Scientist: The target is a DUF4625 domain-containing protein from an Ignavibacteriota bacterium.

Target sequence: MKFVNFLLLFTFLLVTSCSNKPEPNLELFSPEAFAFDVGDYWEVNAEVYAKGFDYKESGDTVISKLVYWIDLVSPKGDTLKSIFDDSIEEYSNKVIPEMSLEAQLEIDTSYVKGNYKFIFNVKDDISKQKKSITAKFELE

Starting antibody Fv, numbered sequentially along each chain: VH: QVQLQESGPGLVKPSETLSLTCSVSGASNIYSPSIWIRQPAGKGLEWIGRFENEDSIDYNPSLRSRVTMSVDTSKNQFSLKLTSVTAADTAVYYCARGKGYRVGHYTIAYWGQGTLVTVSS VL: DIQMTQSPATLSASVGDRVSITCRASQSISSFLAWYQQKPGKAPKLLIYKASTLQSGVPSRFSGSGSGSEFTLTISSLQPDDFAIYYCQQDYSVPLTFGQGTKVEIK

Structure prediction before any mutation:
């Protein structure tokens, strides 16, 4: 009786382990940001790459979803939270290894010149993992 | 596709609290500004408030003493409470979501269908 | 608070007409101005933001112009679907405020 119960628990654990996809491990890399002086404002383009995010299956379709928002850090260190947000939902017949997270923003000329930072906050909407990375740029 | 849906009681008694919830679907991102706007019958639009995060909440000064907004990220929902209501608070209430285009500036790009709240005995 | 004043309050026009709606702010709001369309029983729909940028999916007959304190929404050739109420809204500073609306109706 004890031996049979132990075997059933062990079999149950093995079945759940064998059916699991690789454990997600969200990573962000290659942050870039660059500001263009357009006259009355700066246009800032920024990009970060993500990998290790989770996916779900619906029939033959693989679905991945990342949500991200950006905080702005001024040269003095003041932070303006959530100045941009977006999401990427990808449908594919294969697991998607990477996504590019892009942002295009305008910064008004009332902002002082100097060294700024974007903090990219990225949430995997499937695994619920969250990571952040900094992209630096200068307003000249 | 971002979709917003208001829910809550359509009838509220005077002096009680109006309580509404907005469910966000299609984008599952609740980290954009969460916005409430109202419109009395046959009248213009009134911005109630904007919730960006716990440290960045703005309320219309005309309502500030009576209004509270909150966000539940686990349910992709945000909520409005308006206390001590009177007949003047009867309106269609819209939840909405902002989309940033310039630092510190947002369009009101996504709107719920609206829900009528009537304040009456 | 920034007061937004629209004119005219009501505009009667025929299909094919070019129509314009003016919005004035009580102070400079730079280009932080949006236009919305609202049909009966429906939520407002964003048409234009940043004074002149057309929202995705909005027909090109809609255009916006102006900066500072005076702004104009123009419909180059009015269509049956365009009979509605139009609102301007400033997003320069809180509280965010709307114009009182302009009703565009069939002549």
């Amino acid at each position: 009786m004890k031996f049979v119960n132990f075997l059933l628990l062990f079999t149950f654990l093995l079945v759940t382990s064998c059916s699991n996809k690789p454990e997600p491990n969200l990573e962000l890399f290659s942050p870039e940001a660059f500001a263009f002086d357009v006259g009355d404002y700066w246009e800032v383009n920024a990009e970060v790459y993500a990998k290790g995010f989770d996916y779900k299956e619906s029939g033959d379709t693989v679905i991945s979803k990342l949500v991200y928002w950006i905080d702005l850090v001024s040269p003095k260190g003041d932070t303006l939270k959530s100045i941009f947000d977006d999401s990427i939902e990808e449908y594919s017949n294969k697991v998607i290894p990477e996504m590019s997270l892009e942002a295009q923003l305008e910064i008004d000329t009332s902002y002082v010149k100097g060294n700024y930072k974007f903090i990219f906050n990225v949430k995997d909407d499937i695994s619920k993992q969250k990571k952040s990375i900094t992209a630096k740029f200068e307003l000249e | 596709q971002v979709q917003l849906q208001e829910s809550g009681p359509g009838l509220v008694k005077p002096s009680e609290t109006l309580s509404l919830t907005c469910s966000v679907s299609g984008a599952s991102n609740i980290y954009s500004p969460s916005i409430w706007i109202r419109q009395p019958a046959g009248k213009g639009l009134e911005w109630i408030g904007r919730f960006e995060n716990e440290d960045s909440i703005d309320y219309n000064p005309s309502l500030r003493s009576r209004v509270t907004m909150s966000v539940d990220t686990s349910k992709n929902q945000f909520s409005l409470k308006l206390t001590s209501v009177t007949a003047a608070d009867t309106a269609v209430y819209y939840c909405a979501r902002g989309k940033g285009y310039r630092v510190g500036h947002y369009t009101i790009a996504y709107w719920g269908q609206g829900t009528l709240v009537t304040v009456s005995s | 608070d920034i007061q937004m004043t629209q004119s005219p309050a009501t505009l009667s026009a025929s299909v094919g007409d070019r129509v314009s709606i003016t919005c004035r702010a009580s102070q400079s709001i730079s280009s932080f101005l949006a236009w919305y369309q609202q049909k009966p029983g429906k939520a407002p729909k964003l048409l234009i933001y940043k004074a002149s940028t057309l929202q995705s999916g909005v027909p090109s007959r809609f255009s916006g112009s102006g900066s500072g304190s005076e702004f104009t929404l123009t419909i180059s050739s009015l269509q049956p679907d365009d009979f509605a109420i139009y609102y301007c809204q400033q997003d320069y500073s809180v509280p965010l405020t709307f114009g009182q609306g302009t009703k565009v109706e069939i002549k």

Colleague: Every structure and binding outcome here is computed, and none is measured.

Scientist: For the first trial, is VH Ser28Thr a good or bad idea for binding?

Colleague: A bad idea; predicted binding drops. VH Ser28, in CDR-H1, has no steady target contact, yet with threonine the complex cannot be placed reliably. The branched side chain may disturb the loop, but the contacts offer no explanation.

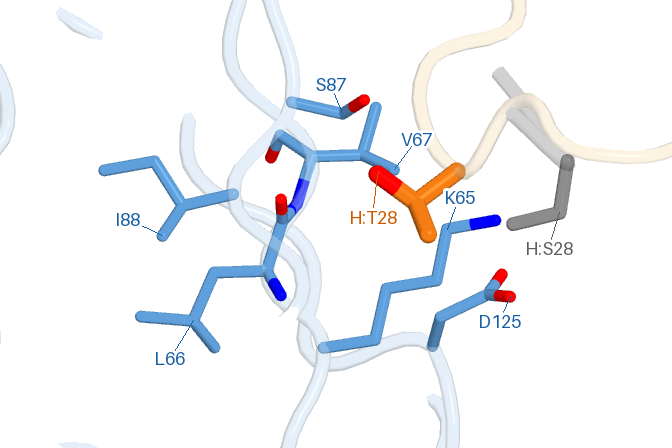
VH Ser28Thr overlaid on the earlier pose near the target's Val67 and Ser87, with the old side chain gray, the new one orange and target residues blue. Here and below, any dashes link polar atoms that lie close in one sampled model; the text follows the consensus of the predictions, so the two can differ.

Scientist: Which way does affinity move with VH Tyr31Trp/Glu52Thr/Asn53Ser/Gly100Ala?

Colleague: Upward, in the prediction. VH Tyr31 only grazes the target's Ser82, whereas tryptophan packs against its Trp69 and makes a backbone hydrogen bond with Ser82. In CDR-H2, previously detached at both positions, VH Ser53 rests on the target's Lys81, and VH Thr52 brushes Lys81 and Ser82. VH Ala100, like the glycine, makes only slight contact. No single swap can take the credit, and all four enter the reference, the design to beat.

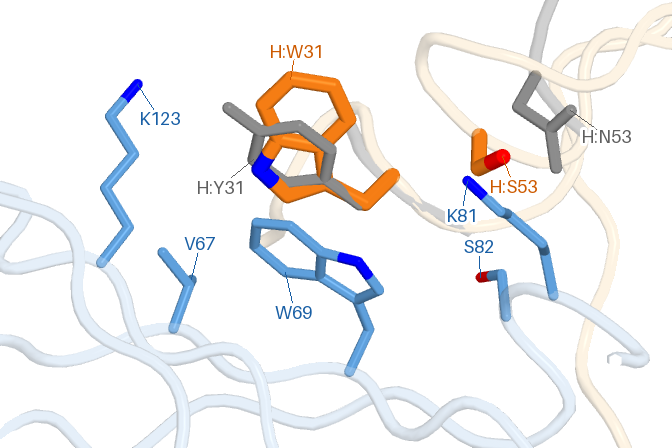
VH Tyr31Trp/Asn53Ser with the target's Trp69, Lys81 and Ser82.

Scientist: How does VH Thr52Tyr alter recognition of the target?

Colleague: Predicted recognition worsens. The threonine skims the target's Lys81 and Ser82, and the much larger ring merely skims Leu80 and Lys81. Meanwhile, VH Arg102 loses its packing against the target's Tyr41, so the extra bulk may unsettle the fit elsewhere.

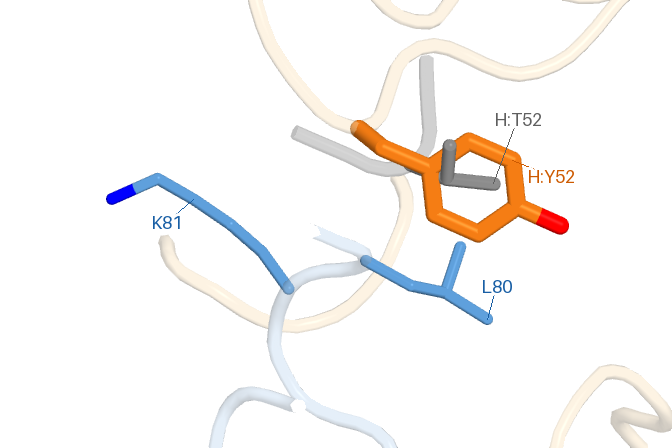
VH Thr52Tyr by the target's Leu80 and Lys81, with the old binder overlaid on the new pose.

Scientist: True or false: VH Arg97Ala/Val103Pro boosts affinity.

Colleague: False; predicted affinity falls sharply, and no dependable pose remains. In the reference's CDR-H3, VH Arg97 forms a salt bridge with the target's Asp85. VH Val103 nestles against the target's Ile83, Ile107 and Tyr111 and bonds backbone to backbone with Glu106. Alanine removes the charge and proline removes a backbone hydrogen-bond donor, so either could be responsible.

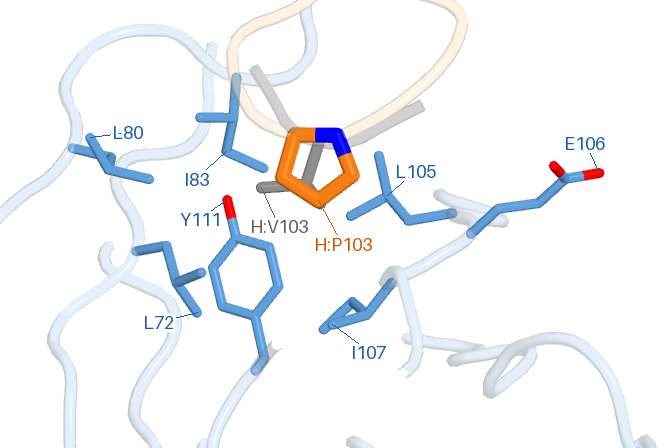
VH Val103Pro overlaid on the earlier pose, among the target's Ile83, Glu106, Ile107 and Tyr111.

Scientist: Would the VH Tyr101Glu/Tyr106Val variant lose its grip?

Colleague: Yes, its modelled grip loosens greatly, leaving the pose uncertain. Both tyrosines touch only lightly, VH Tyr101 at the target's Glu106 and VH Tyr106 along its Lys81 to Ile83. The new glutamate might repel the target's Glu106, or the rings might support CDR-H3's shape. This trial cannot separate those possibilities.

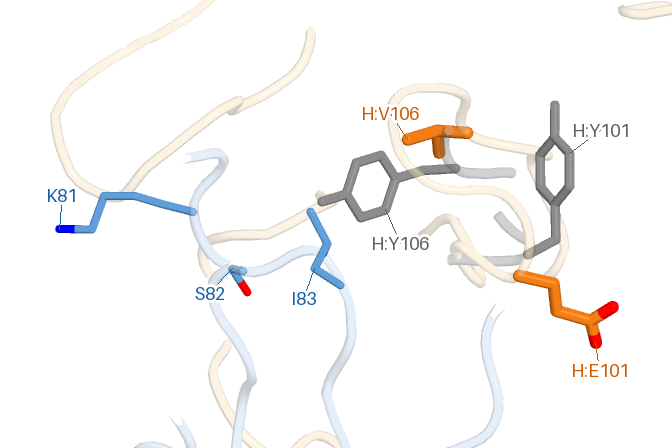
VH Tyr101Glu/Tyr106Val with the target's Lys81, Ser82 and Ile83.

Scientist: Is VH Trp31Tyr/Ser53Tyr worse at binding than the reference?

Colleague: No, it is predicted to be far better, and becomes the reference. VH Tyr31 keeps tryptophan's contacts with the target's Trp69 and Ser82 and adds packing against Ser82. VH Tyr53 touches the target's Lys81 less than serine does.

The pose also shifts. VH Asn29 now hydrogen-bonds to the backbone of the target's Tyr68 and packs against Asp85, while VH Lys99 settles onto the target's Phe84. VH Val103 lets go of the target's Ile107. The benefit plausibly comes from this reseating.

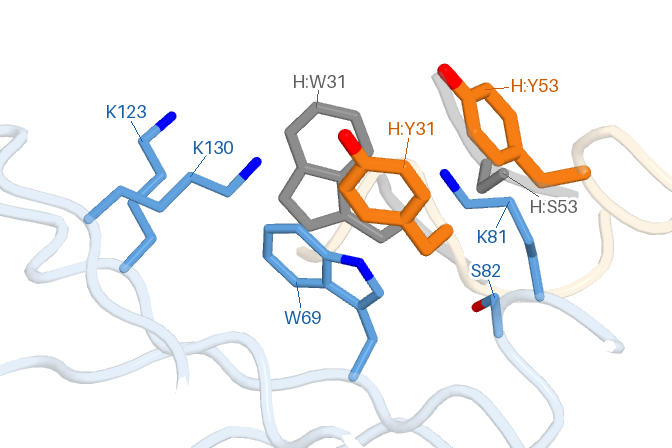
VH Trp31Tyr/Ser53Tyr with the target's Trp69, Lys81 and Ser82.

Scientist: VH Ala27Val/Glu54Arg: good idea or bad?

Colleague: Bad, since predicted binding weakens. VH Ala27's backbone hydrogen bond with the target's Ser87 dwindles to a light touch with valine. VH Glu54 grazes the target's Lys81, but arginine makes no lasting contact, perhaps because like charges repel. The hydrogen bonds from VH Asn29 and Tyr31 to the target's Tyr68 and Ser82 also disappear. Either swap could be the cause.

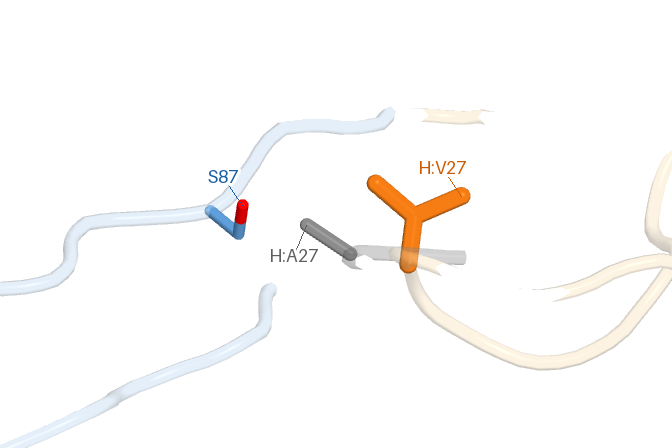
VH Ala27Val by the target's Ser87, with the old binder overlaid on the new pose.

Scientist: Where does affinity go with VH Arg102Asn?

Colleague: Steeply downward, as modelled. This CDR-H3 arginine lies against the target's Tyr41 and Glu106 and forms a salt bridge with the latter. Asparagine packs against the target's Leu105 and Glu106 and hydrogen-bonds to the backbones of Ile83 and Glu106. The pose moves, and CDR-H1 trades several contacts for others. The new bonds apparently cannot replace arginine's reach and charge.

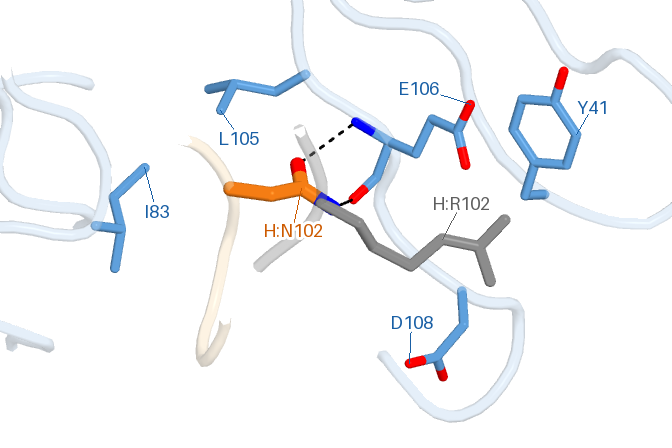
VH Arg102Asn with the target's Tyr41, Ile83, Leu105 and Glu106.

Scientist: What does VH Arg102Thr do to recognition?

Colleague: Predicted recognition becomes much worse, with no credible pose. Threonine is short and neutral, so it probably neither reaches the target's Tyr41 nor replaces the charge pairing with its Glu106.

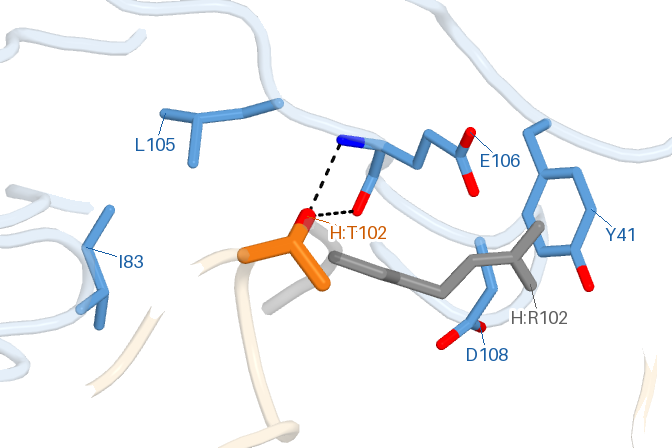
VH Arg102Thr with the target's Tyr41 and Glu106.

Scientist: True or false: VH Tyr31Trp, alone this time, raises affinity.

Colleague: False; computed affinity goes down. Tryptophan keeps the target's Trp69 but leaves Ser82 for Val67 and Asp85. Its neighbour VH Asn29 loses the target's Val67 and Tyr68, and VH Ala27 loses its bond with the target's Ser87. In this setting, the larger ring seems to displace the loop's other contacts.

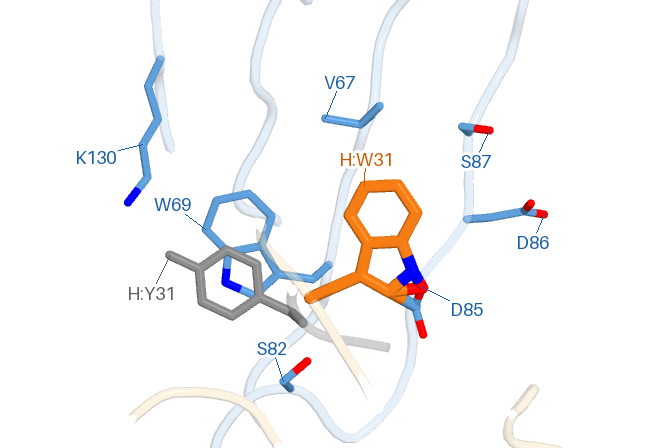
VH Tyr31Trp with the target's Val67, Trp69, Ser82 and Asp85.

Scientist: Would VH Asn29Asp loosen the grip?

Colleague: Yes, considerably, by prediction. The asparagine packs against the target's Val67 and Asp85 and bonds to its Tyr68 backbone. Aspartate only brushes the target's Trp69, and the pose shifts. It is similar in size, but lacks the amide's hydrogen-bond donor and brings negative charge toward the target's Asp85, both likely drawbacks.

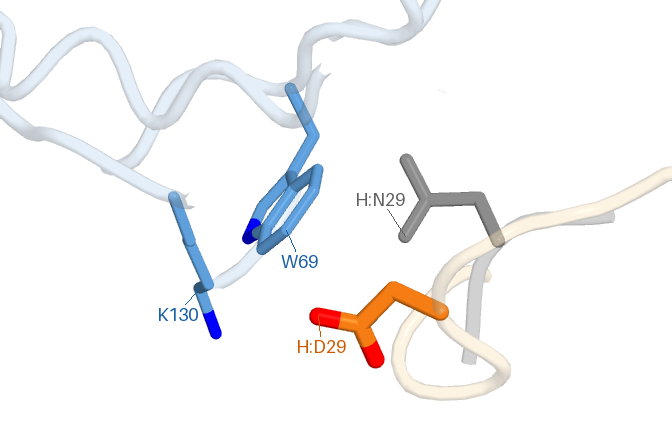
VH Asn29Asp near the target's Trp69, with the old binder overlaid on the new pose.

Scientist: Does VH Asn29Gly bind worse than the reference?

Colleague: Yes, far worse in the prediction. Glycine holds no steady contact, and the pose shifts. VH Arg97 gains a salt bridge with the target's Asp85, but VH Lys99 loses its hold on the target's Phe84 and Asp85 backbone. Glycine is uncharged, so repulsion cannot explain both trials here. The missing amide is the likelier common cause.

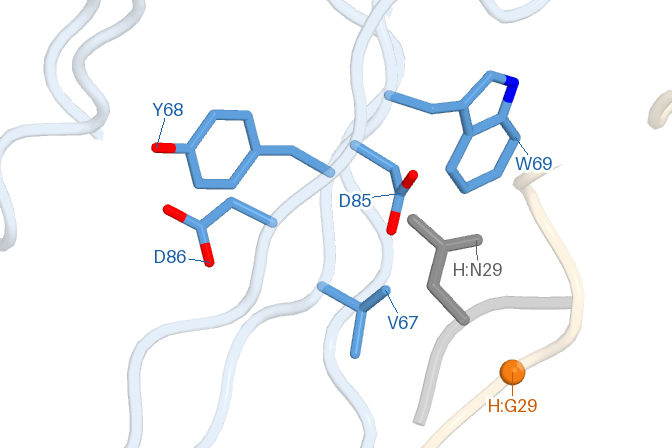
VH Asn29Gly with the target's Val67, Tyr68 and Asp85.

Scientist: Is VH Asp55Glu a good idea?

Colleague: Neither good nor bad; predicted binding holds about steady. This CDR-H2 aspartate has no regular partner, and the longer glutamate just reaches the target's Lys81. VH Ala27's bond with the target's Ser87 lapses, at little apparent cost. The reference keeps aspartate.

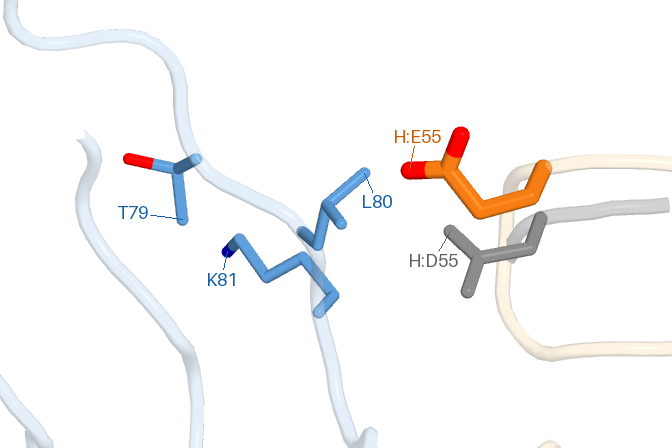
VH Asp55Glu near the target's Leu80 and Lys81.

Scientist: Which direction does affinity take with VL Phe32Leu?

Colleague: Upward, in the model, and this becomes the reference. Neither side chain at this CDR-L1 position steadily touches the target. However, VH Val103 gains packing against the target's Leu72 and Ile107, while VH Ala27 loses its bond with the target's Ser87. The smaller leucine may give CDR-H3 room to settle into that hydrophobic patch.

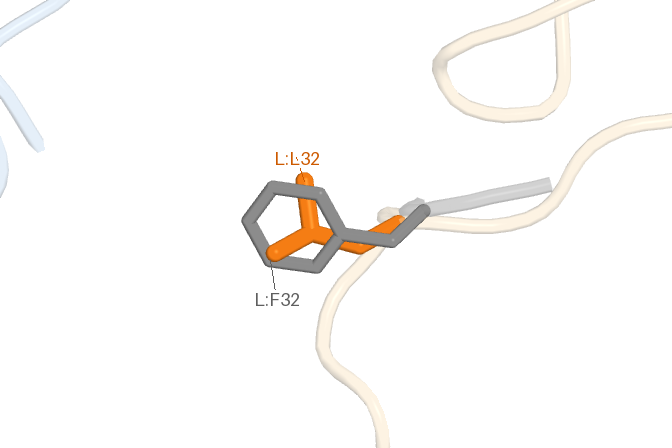
VL Phe32Leu, with no target residue close enough to be drawn.

Scientist: On this reference, how does VH Tyr31Trp alter recognition?

Colleague: Predicted recognition is essentially unchanged, so tyrosine stays. Tryptophan again keeps the target's Trp69 and gives up Ser82, but now the neighbouring contacts survive. That suggests its earlier cost came from disturbing the loop more than from losing the target's Ser82.

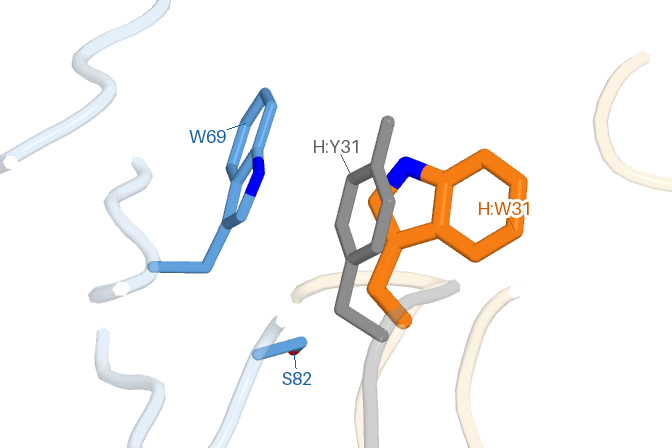
VH Tyr31Trp with the target's Trp69 and Ser82.

Scientist: True or false: VH Arg102Ala improves affinity.

Colleague: False; predicted affinity plunges, and the binder finds no reliable placement. A methyl group offers neither arginine's long surface against the target's Tyr41 nor its salt bridge with Glu106. With asparagine and threonine also faring much worse, length, positive charge or both appear necessary.

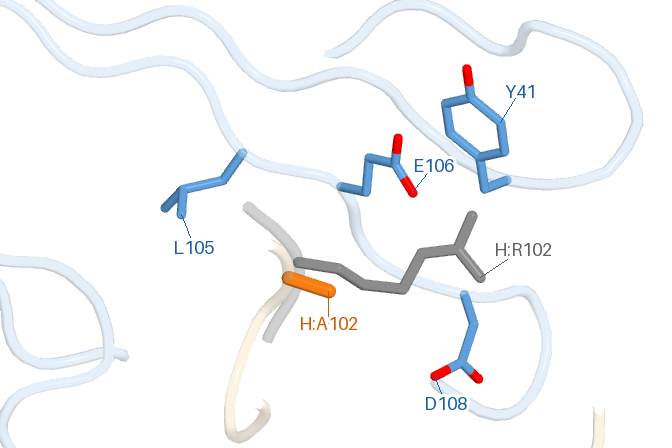
VH Arg102Ala with the target's Tyr41 and Glu106.

Scientist: Which design comes out best overall?

Colleague: The one carrying VH Glu52Thr/Asn53Tyr/Gly100Ala and VL Phe32Leu. It is predicted to bind far better than the start, with a confidently modelled interface.

Its sequence: VH: QVQLQESGPGLVKPSETLSLTCSVSGASNIYSPSIWIRQPAGKGLEWIGRFTYEDSIDYNPSLRSRVTMSVDTSKNQFSLKLTSVTAADTAVYYCARGKAYRVGHYTIAYWGQGTLVTVSS VL: DIQMTQSPATLSASVGDRVSITCRASQSISSLLAWYQQKPGKAPKLLIYKASTLQSGVPSRFSGSGSGSEFTLTISSLQPDDFAIYYCQQDYSVPLTFGQGTKVEIK

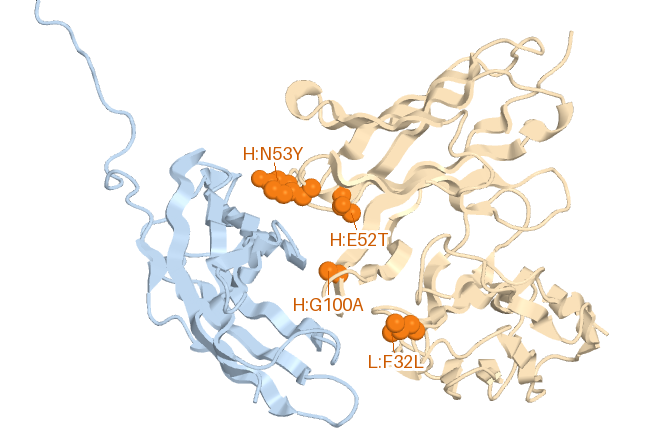
The final complex, with the target pale blue, the binder pale orange and side chains that differ from the start as orange spheres.

Scientist: So what does this target want from a binder?

Colleague: The predictions favor a CDR-H3 that combines charge pairing with hydrophobic packing. VH Arg102 meets the target's Tyr41 and Glu106, and VL Lys50 adds another salt bridge to that glutamate. The backbones of VH Tyr101 and Val103 bond with the target's Glu106 too. The valine sits among the target's Leu72, Ile83, Leu105, Ile107 and Tyr111, apparently helped by leucine at VL position 32.

Along the target's Lys81 to Asp86, they favor complementary partners. VH Tyr53 packs against Lys81 and Ser82, VH Glu54 pairs with Lys81, VH Ala100 rests on Phe84, and VH Lys99 pairs with Asp86. CDR-H1 supplies a neutral amide, VH Asn29, which packs against the target's Val67 and, like VH Ser32, hydrogen-bonds to its Asp85. An aromatic at VH position 31 covers the target's Trp69, with tyrosine the safer choice.

They disfavor short, neutral replacements for VH Arg102, aspartate or glycine for VH Asn29, threonine at VH position 28 and tyrosine at VH position 52. VH Arg97Ala/Val103Pro, Tyr101Glu/Tyr106Val and Ala27Val/Glu54Arg are also best avoided, though that evidence applies only to the pairs.